Designing a minibinder against holo-[acyl-carrier-protein] synthase

This site on holo-[acyl-carrier-protein] synthase poses a problem of mixed chemistry. Aromatic and aliphatic side chains lie among acids and bases, so a binder has to cover greasy surface without burying unpaired charges. The binder here is a helical protein of 77 residues. All structures, and all gains, losses and neutral outcomes, are computed estimates rather than measurements.

Target sequence: MNPDFCTGAGNLDLRVGTDIQSVAEVEDALREHRAGYLGRIFTDHEVDCAGGADASATVLAPGLARRFAAKEATLKVLRPTELVPRWRDIEVVRHAGGWVGLALTGAAEELAQAQQLKTFSLSISHSAGFAVATVVATRLMEIGPT

Starting binder: GFLSEEDEKEREKLIKKFKKLAKKLEKALEKKERKKIKKLIKQLKKVKKAMRKYDPKFSDDIYLYILDIKFRYRDII

A model of the two together, with the target as the first chain:
Amino acid sequence: MNPDFCTGAGNLDLRVGTDIQSVAEVEDALREHRAGYLGRIFTDHEVDCAGGADASATVLAPGLARRFAAKEATLKVLRPTELVPRWRDIEVVRHAGGWVGLALTGAAEELAQAQQLKTFSLSISHSAGFAVATVVATRLMEIGPT
Amino acid sequence: GFLSEEDEKEREKLIKKFKKLAKKLEKALEKKERKKIKKLIKQLKKVKKAMRKYDPKFSDDIYLYILDIKFRYRDII
């Protein structure tokens, strides 16, 4: 059962997703399948944030592993059934102050809207060869039937 | 590049094996047969590796297919 928080305007629900990604697996993918791997999974902005399109696999892998984990964690929040987002529909965006957030497009945006998922918060980190991402989204349940 | 006649035959054998394994994987995913799914993914990785010699672009496509499957069916795999 999914208990909802009740506020003055409606019920608040939270969804949490987490994922752990091996940095070495990303590095191996970059060494073997670079162009296809980068183009299918990451936006140009994400690659630039991780070190740039010309950087070595070793340089790119930690930042891309964190972003890969973020996309996976986001998918766990979206809980797709038939409509499945493309990898690039879930973009990690770095803001001027250095923190990261999510920009959802395409099927990811459609899934979020259909489920009334509003605020997506992201935290990413990396240590000891693994990247971790945690995504939290809020859902405000509608008050009464319409 | 241009493949020899013998290499082209091997490439075609690998394509047929990929298609057969992919169909089996789709059915195993529908039935949520976790052990069979893992075995089929391992077999697909072997085809990917063997294909690299004959058609590197198709080898990349096999890799990306596996990656997309793992993304879509994370709850099962």
């Amino acid at each position: 059962m999914n208990p909802d928080f009740c506020t003055g305007a409606g019920n608040l629900d939270l969804r949490v997703g987490t994922d752990i990604q091996s940095v070495a697996e990303v590095e191996d993918a970059l060494r073997e399948h670079r162009a296809g791997y980068l183009g299918r999974i990451f936006t140009d902005h994400e690659v630039d944030c991780a070190g740039g399109a010309d950087a070595s696999a070793t340089v790119l892998a930690p930042g891309l592993a964190r972003r890969f984990a973020a996309k996976e964690a986001t998918l766990k929040v979206l809980r797709p059934t038939e409509l499945v987002p493309r990898w690039r529909d879930i973009e990690v965006v770095r803001h001027a102050g250095g923190w990261v957030g999510l920009a959802l497009t395409g099927a990811a945006e459609e899934l979020a809207q259909a489920q009334q998922l509003k605020t997506f918060s992201l935290s990413i980190s990396h240590s000891a060869g693994f990247a971790v991402a945690t995504v939290v989204a809020t859902r405000l349940m509608e008050i009464g039937p319409t | 590049g241009f493949l020899s006649e013998e290499d082209e035959k091997e490439r075609e054998k690998l394509i047929k094996k990929f298609k057969k394994l992919a169909k089996k994987l789709e059915k195993a995913l529908e039935k949520k047969e976790r052990k069979k799914i893992k075995k089929l993914i391992k077999q697909l990785k072997k085809v990917k590796k063997a294909m690299r010699k004959y058609d590197p672009k198709f080898s990349d496509d096999i890799y990306l297919y596996i990656l997309d499957i793992k993304f879509r069916y994370r709850d099962i795999i």

Each round changes the reference, meaning the best binder so far, which is initially the starting design. Changed residues always belong to the binder.

1. Helix 3 takes glutamine in place of Ser59 and tyrosine in place of Asp60. The serine grazes target His33, while the aspartate hydrogen-bonds to it. Predicted binding is much weaker, and no reliable bound arrangement emerges. Losing the hydrogen bond or crowding the histidine could be responsible.

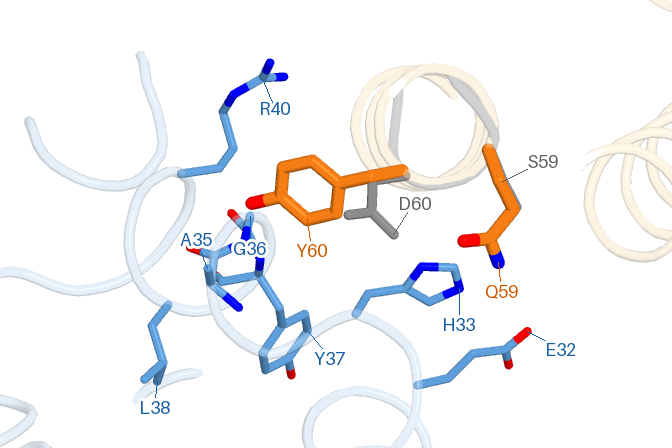
Gln59 and Tyr60 overlaid on the reference pose near target His33 and Tyr37, with old side chains gray, new ones orange and target residues blue. Throughout, dashed lines are the polar contacts of just the one model drawn; the discussion ignores those that don't recur across predictions.

2. This round puts arginine in place of Lys48 on helix 2 and leucine in place of Arg72 on helix 3. The lysine pairs with target Glu32 and touches His33; the old arginine rests on target Val84. The pair is predicted to be damaging. The binder cannot be placed with confidence, so contacts offer no explanation.

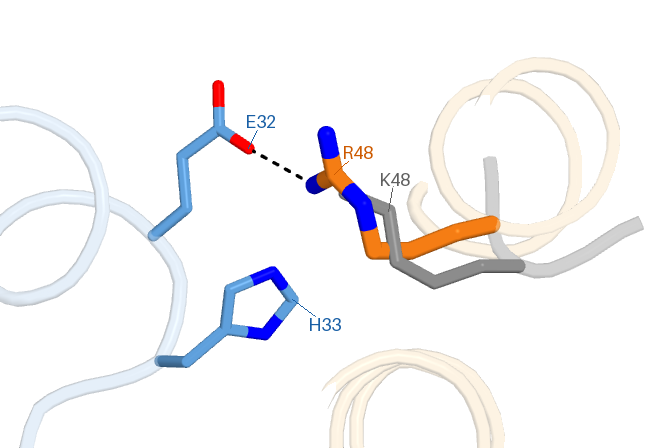
Arginine in place of Lys48, beside target Glu32 and His33.

3. Next come threonine in place of Lys48, glutamate in place of Tyr63 and glutamine in place of Phe71. Lys48 pairs with target Glu32. On helix 3, Tyr63 covers target Ala29, His33 and Tyr37, and Phe71 covers target Glu72, Leu75 and Trp87. By the model, the variant is far less likely to bind, and its position is uncertain. Removing two rings and a salt bridge probably strips away too much interface.

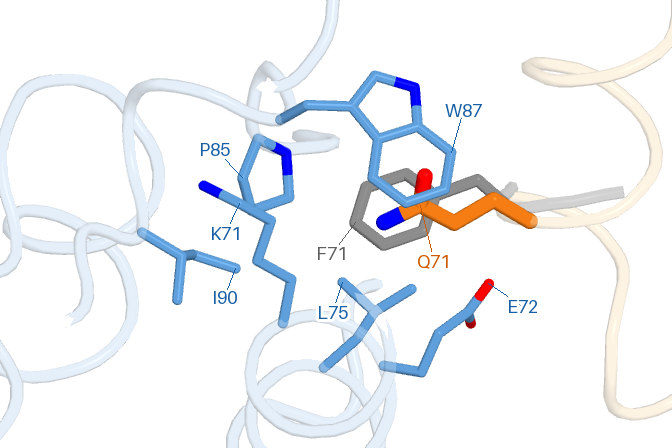
Glutamine in place of Phe71, overlaid on the reference pose near target Leu75 and Trp87.

4. The changes are valine in place of Arg52, a helix 2 salt-bridge partner of target Glu32, and lysine in place of Asp60, which hydrogen-bonds to target His33. They are predicted to be very damaging. No convincing complex forms, perhaps because neighboring polar links disappear together.

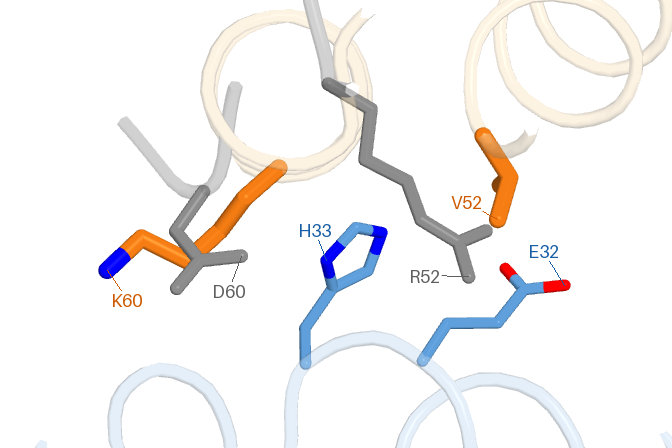
The changes to Val52 and Lys60, with target Glu32 and His33.

5. The binder gets glutamate in place of Leu64, which lies against target Gly36 and Arg40, and histidine in place of Arg74. That arginine, in the loop after helix 3, pairs with target Glu72 but also touches the positive Lys76. Predicted binding is weaker, with no dependable geometry. Lost hydrophobic contact or the lost salt bridge may account for it.

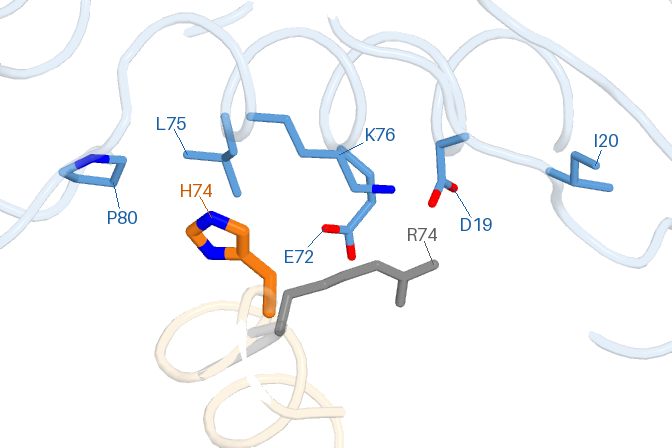
Histidine in place of Arg74, near target Glu72, Leu75 and Lys76.

6. Helix 3 receives asparagine in place of Tyr63 and tyrosine in place of Leu67. Tyr63 covers the area around target His33, and Leu67 nestles among target Tyr37, Ile41, Phe68 and Trp87. The model finds binding much less likely and settles on no clear pose. Plausibly, asparagine covers too little while the new ring overfills a hydrophobic hollow.

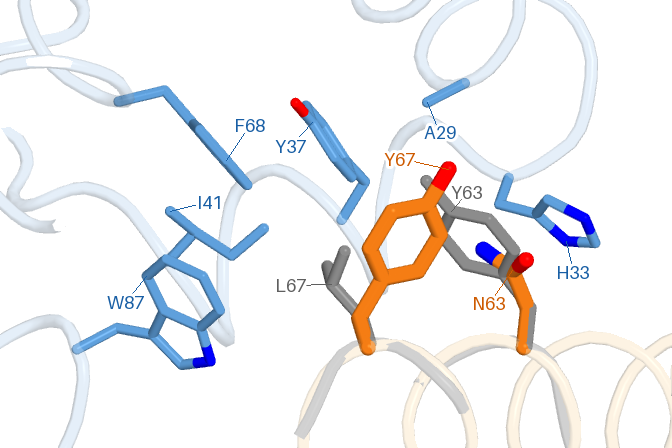
The changes to Asn63 and Tyr67, overlaid on the reference pose near target His33, Tyr37 and Phe68.

7. This round tries glutamate in place of Asp60, phenylalanine in place of Leu64 and tyrosine in place of Arg74. On the target, Asp60 meets His33, Leu64 meets Gly36 and Arg40, and Arg74 meets Glu72 and Lys76. Predicted binding is much stronger, and all three changes enter the reference. Glu60 touches target His33 without the hydrogen bond, Phe64 adds target Tyr37, and Tyr74 lies across target Leu75, Lys76 and Pro80. Broader packing and relief of charge repulsion may outweigh the lost polar links, though no change is tested alone.

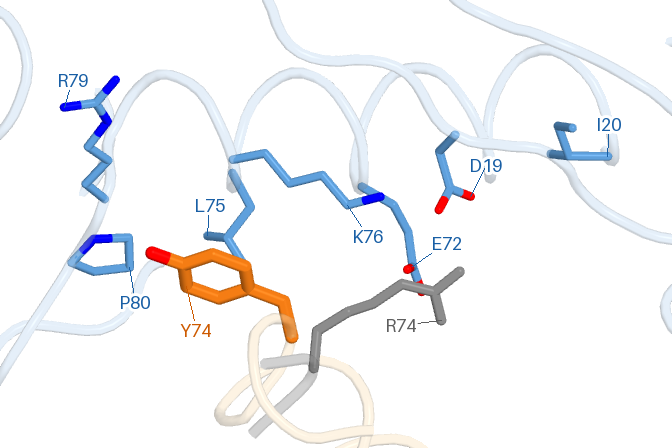
Tyrosine in place of Arg74, with target Leu75, Lys76 and Pro80.

8. The same positions take aspartate in place of Glu60, tryptophan in place of Phe64 and arginine in place of Tyr74. The outgoing residues touch target His33, Tyr37 and Lys76, respectively, among others. The set is predicted to be severely damaging, and no trustworthy pose results. Arginine probably restores the repulsion with target Lys76, and tryptophan may be too bulky.

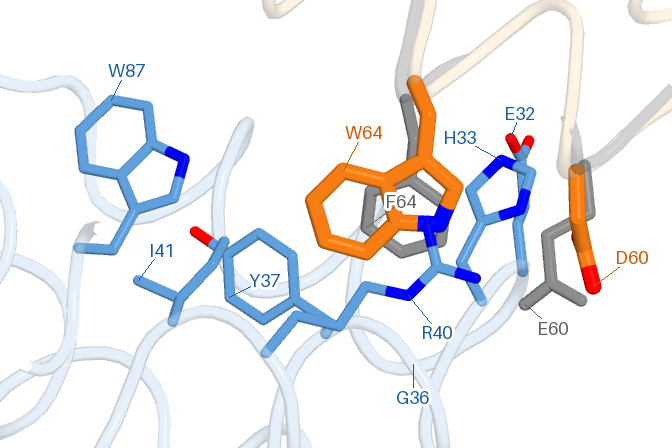
The changes to Asp60 and Trp64, near target His33, Tyr37 and Arg40.

9. Aspartate in place of Glu60, beside target His33, now accompanies serine in place of Phe71, which covers target Glu72, Leu75 and Trp87. Predicted binding weakens. Asp60 regains the histidine hydrogen bond, but Ser71 reaches only target Trp87, and binder Tyr74 also loses target Leu75. Uncovering that leucine is a likely cost.

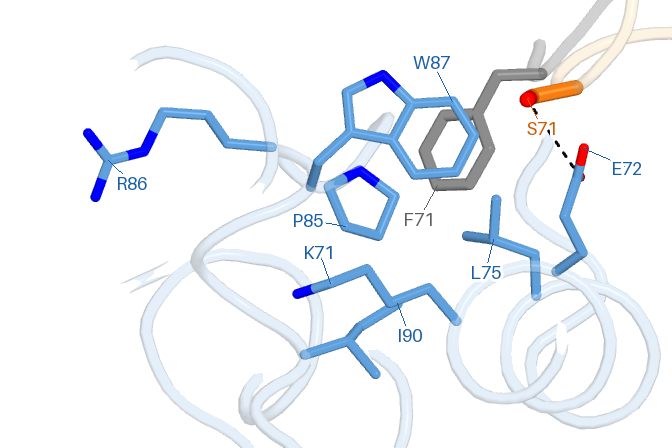
Serine in place of Phe71, with target Glu72, Leu75 and Trp87.

10. Here the binder has glycine in place of Asp68, tyrosine in place of Phe71 and phenylalanine in place of Tyr74. The aspartate, on helix 3, hydrogen-bonds to target Trp87, and both old rings touch target Leu75. The changes are predicted to be tolerated, with no clear gain, so the reference stays. Gly68 loses its hydrogen bond and Phe74 misses target Pro80, while Tyr71 gains target Val84 and a hydrogen bond to the backbone of Pro85. These effects may cancel.

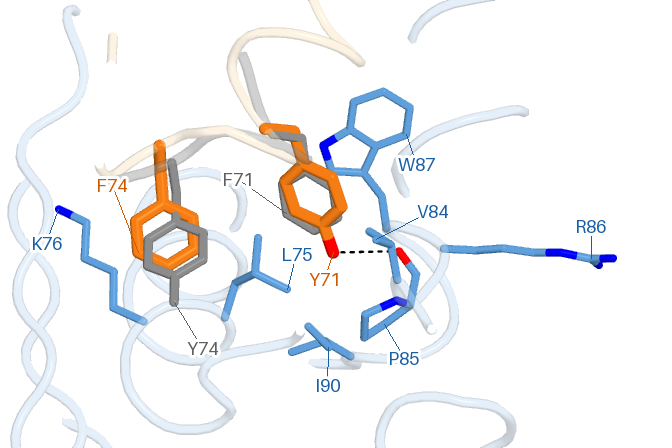
The changes to Tyr71 and Phe74, near target Leu75, Lys76, Pro85 and Trp87.

11. Helix 3 takes histidine in place of both Glu60 and Phe64, and methionine in place of Leu67. The first two span target His33, Gly36, Tyr37 and Arg40; the leucine contacts target Ile41, Phe68 and Trp87. Binding is far less likely by the model, which leaves the complex unresolved. A more polar ring at 64 and a more flexible chain at 67 might loosen the packing.

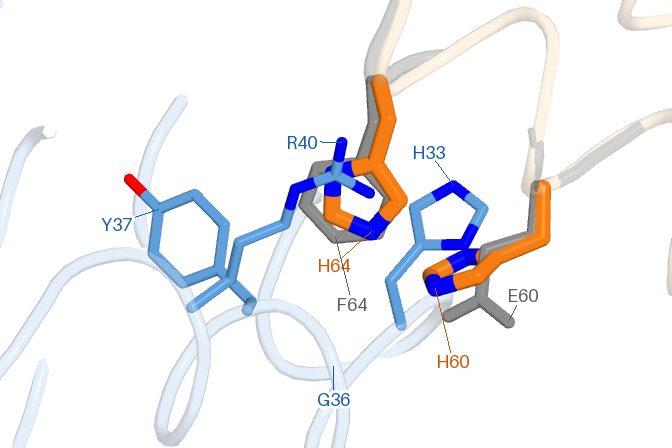
Histidines at binder positions 60 and 64, overlaid on the reference pose near target His33 and Arg40.

12. The changes are tyrosine in place of Arg52, which pairs with target Glu32, and aspartate in place of Tyr74, which covers target Leu75, Lys76 and Pro80. Together they are predicted to be damaging. Tyr52 finds no lasting partner. Asp74 forms a salt bridge with target Lys76 but sits near target Asp19 and Glu72, so repulsion and lost packing probably outweigh it.

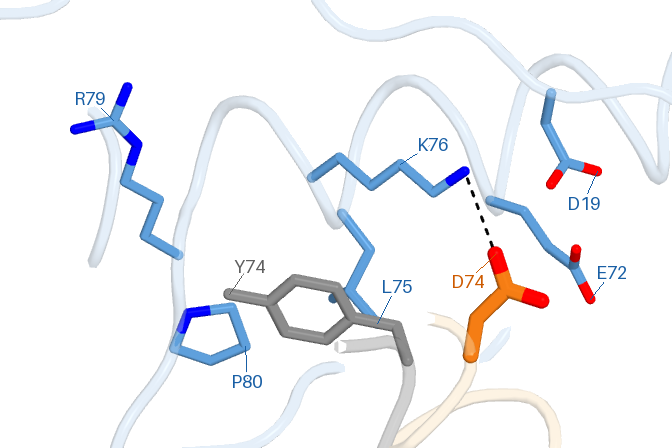
Aspartate in place of Tyr74, among target Asp19, Glu72 and Lys76.

13. This round brings leucine in place of Tyr63, arginine in place of Phe71 and lysine in place of Arg72. On the target, the tyrosine touches His33 and Tyr37, the phenylalanine Glu72, Leu75 and Trp87, and the old arginine Val84. The combination is predicted to be advantageous and becomes the reference. Arg71 lies along target Val84 and Trp87 and hydrogen-bonds to the backbone of Val84 and Pro85. Leu63 keeps target His33, and Lys72 only brushes Val84. The backbone bonds may help, as may new links from binder Lys45 to target Glu25 and binder Ser59 to target His33.

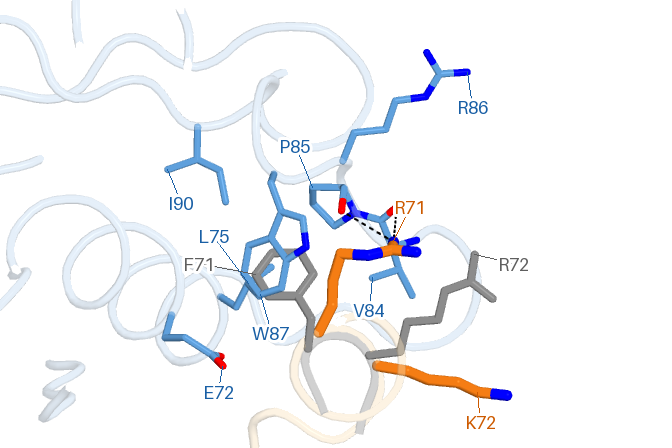
The changes to Arg71 and Lys72, with target Val84, Pro85 and Trp87.

14. Next are methionine in place of Ser59, serine in place of Phe64 and tryptophan in place of Tyr74. Ser59 hydrogen-bonds to target His33, Phe64 rests on target Gly36 and Arg40, and Tyr74 now covers target Leu75, Lys76, Arg79 and Pro80, bonding to the proline's backbone. Predicted binding is essentially unchanged, and the reference is kept. Trp74 reproduces the tyrosine's contacts, Met59 leans on the histidine, and Ser64 retains target Arg40. New hydrogen bonds from binder Lys48 and Glu60 to target His33 may offset lost packing.

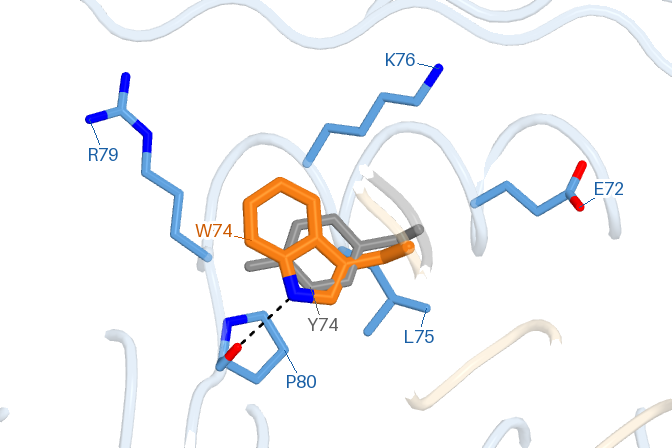
Tryptophan in place of Tyr74, near target Leu75, Lys76, Arg79 and Pro80.

15. The binder receives aspartate in place of Glu60 and phenylalanine in place of Leu63, both touching target His33, plus lysine in place of Phe64, over target Gly36 and Arg40. By the model, it is less likely to bind. Asp60 hydrogen-bonds to the histidine and Phe63 adds target Ala29 and Tyr37, but Lys64 brings positive charge against target Arg40. That repulsion may dominate, along with a lost salt bridge between binder Lys70 and target Glu25.

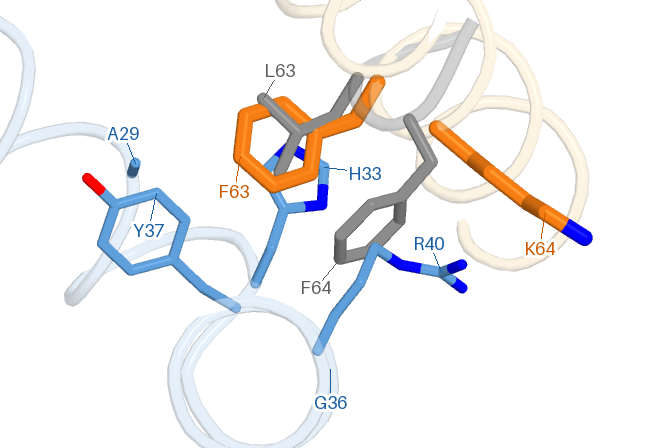
The changes to Phe63 and Lys64, with target His33, Tyr37 and Arg40.

16. Histidine in place of Lys49, which skims target Glu32 from helix 2, comes with phenylalanine in place of Leu67, which contacts target Tyr37 and Phe68. Predicted binding is weaker. His49 gains a hydrogen bond to the glutamate and Phe67 keeps both aromatic partners, so the contacts do not explain the decline.

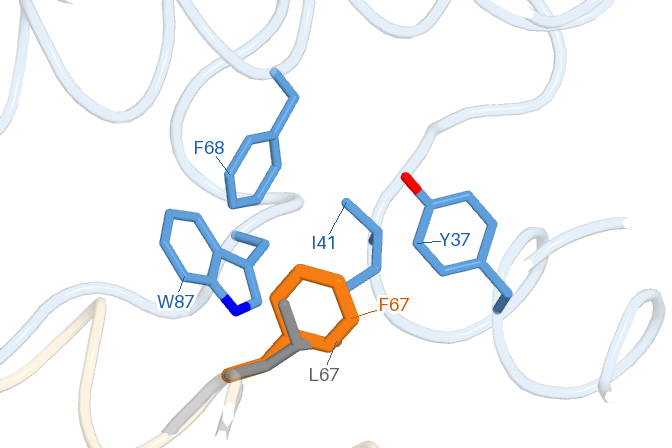
Phenylalanine in place of Leu67, among target Tyr37, Ile41, Phe68 and Trp87.

17. Helix 2 takes leucine in place of Lys45, which pairs with target Glu25, and valine in place of Arg52, which now touches target Glu32 and hydrogen-bonds to its backbone. The pair is predicted to be highly advantageous and is carried forward. Leu45 and Val52 rest against those same glutamates. Binder Lys49 gains a salt bridge with target Asp28, Glu60 a backbone hydrogen bond with target His33, and Leu63 contact with target Ala29. Shorter side chains may let the helices seat better. Val52 also appears in round 4, which suggests that Lys60 or the different background lies behind that loss.

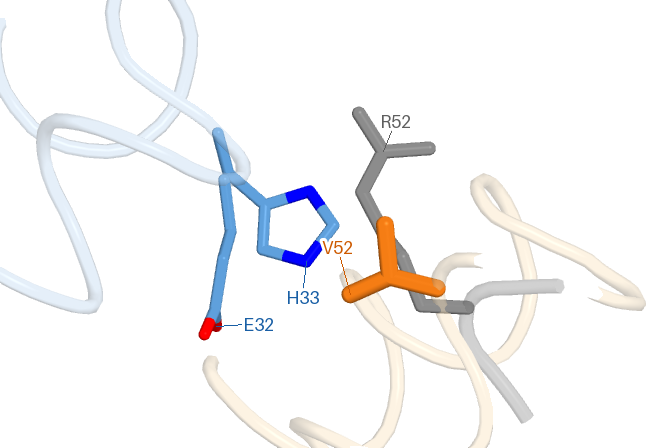
Valine in place of Arg52, beside target Glu32 and His33.

18. The changes are glutamate in place of Leu63, which covers target Ala29, His33 and Tyr37, and glycine in place of Tyr74, which covers target Leu75, Lys76, Arg79 and Pro80. Predicted binding is far weaker, and the binder has no well-defined placement. Burying an acid and removing the ring probably disrupt two separate patches.

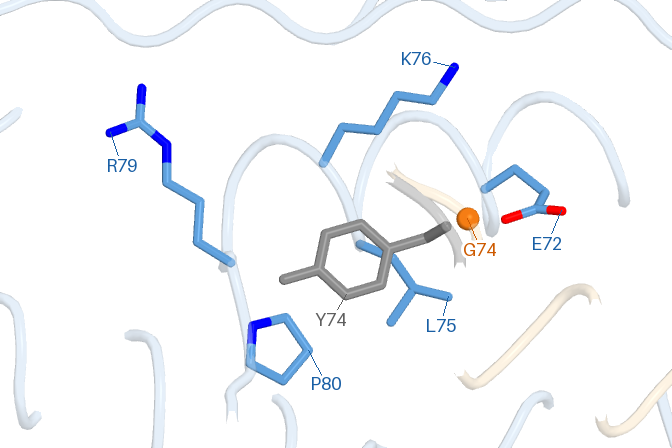
Glycine in place of Tyr74, overlaid on the reference pose near target Leu75, Lys76 and Pro80.

The best design comes from round 17 and also carries the changes of rounds 7 and 13. Its modelled interface is confident, and its predicted binding is much stronger than the starting binder's.

Final binder: GFLSEEDEKEREKLIKKFKKLAKKLEKALEKKERKKIKKLIKQLLKVKKAMVKYDPKFSEDILFYILDIKRKYYDII

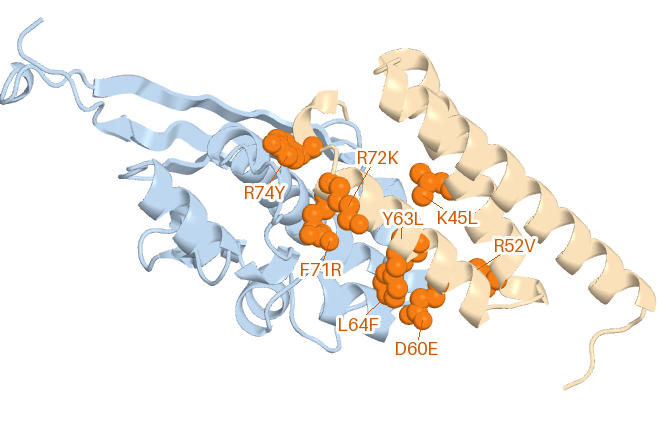
The final complex, with the target pale blue, the binder pale orange and side chains that differ from the start as orange spheres.

Because the changes come in groups, preferences at single positions are inferences. The predictions favor a hydrophobic face on binder helix 3, with Leu63 over target Ala29, His33 and Tyr37, and Leu67 against target Tyr37, Ile41 and Phe68. Binder Phe64 covers target Gly36 and Arg40, although serine is tolerated there in one combination. Position 74 appears to want a large aromatic side chain (tyrosine, phenylalanine or tryptophan) against target Leu75 and Lys76.

Around that face, the favored polar links run from binder Arg71 to the backbone of target Val84 and Pro85, and from binder Ser59 and Glu60 to target His33. Binder Lys48, Lys49 and Lys70 pair with target Glu32, Asp28 and Glu25, respectively, alongside compact nonpolar residues at 45 and 52. The predictions disfavor combinations that put glutamate or asparagine at 63, a charge at 64, serine or glutamine at 71, or a charge or glycine at 74, as well as every tested combination that replaces Leu67.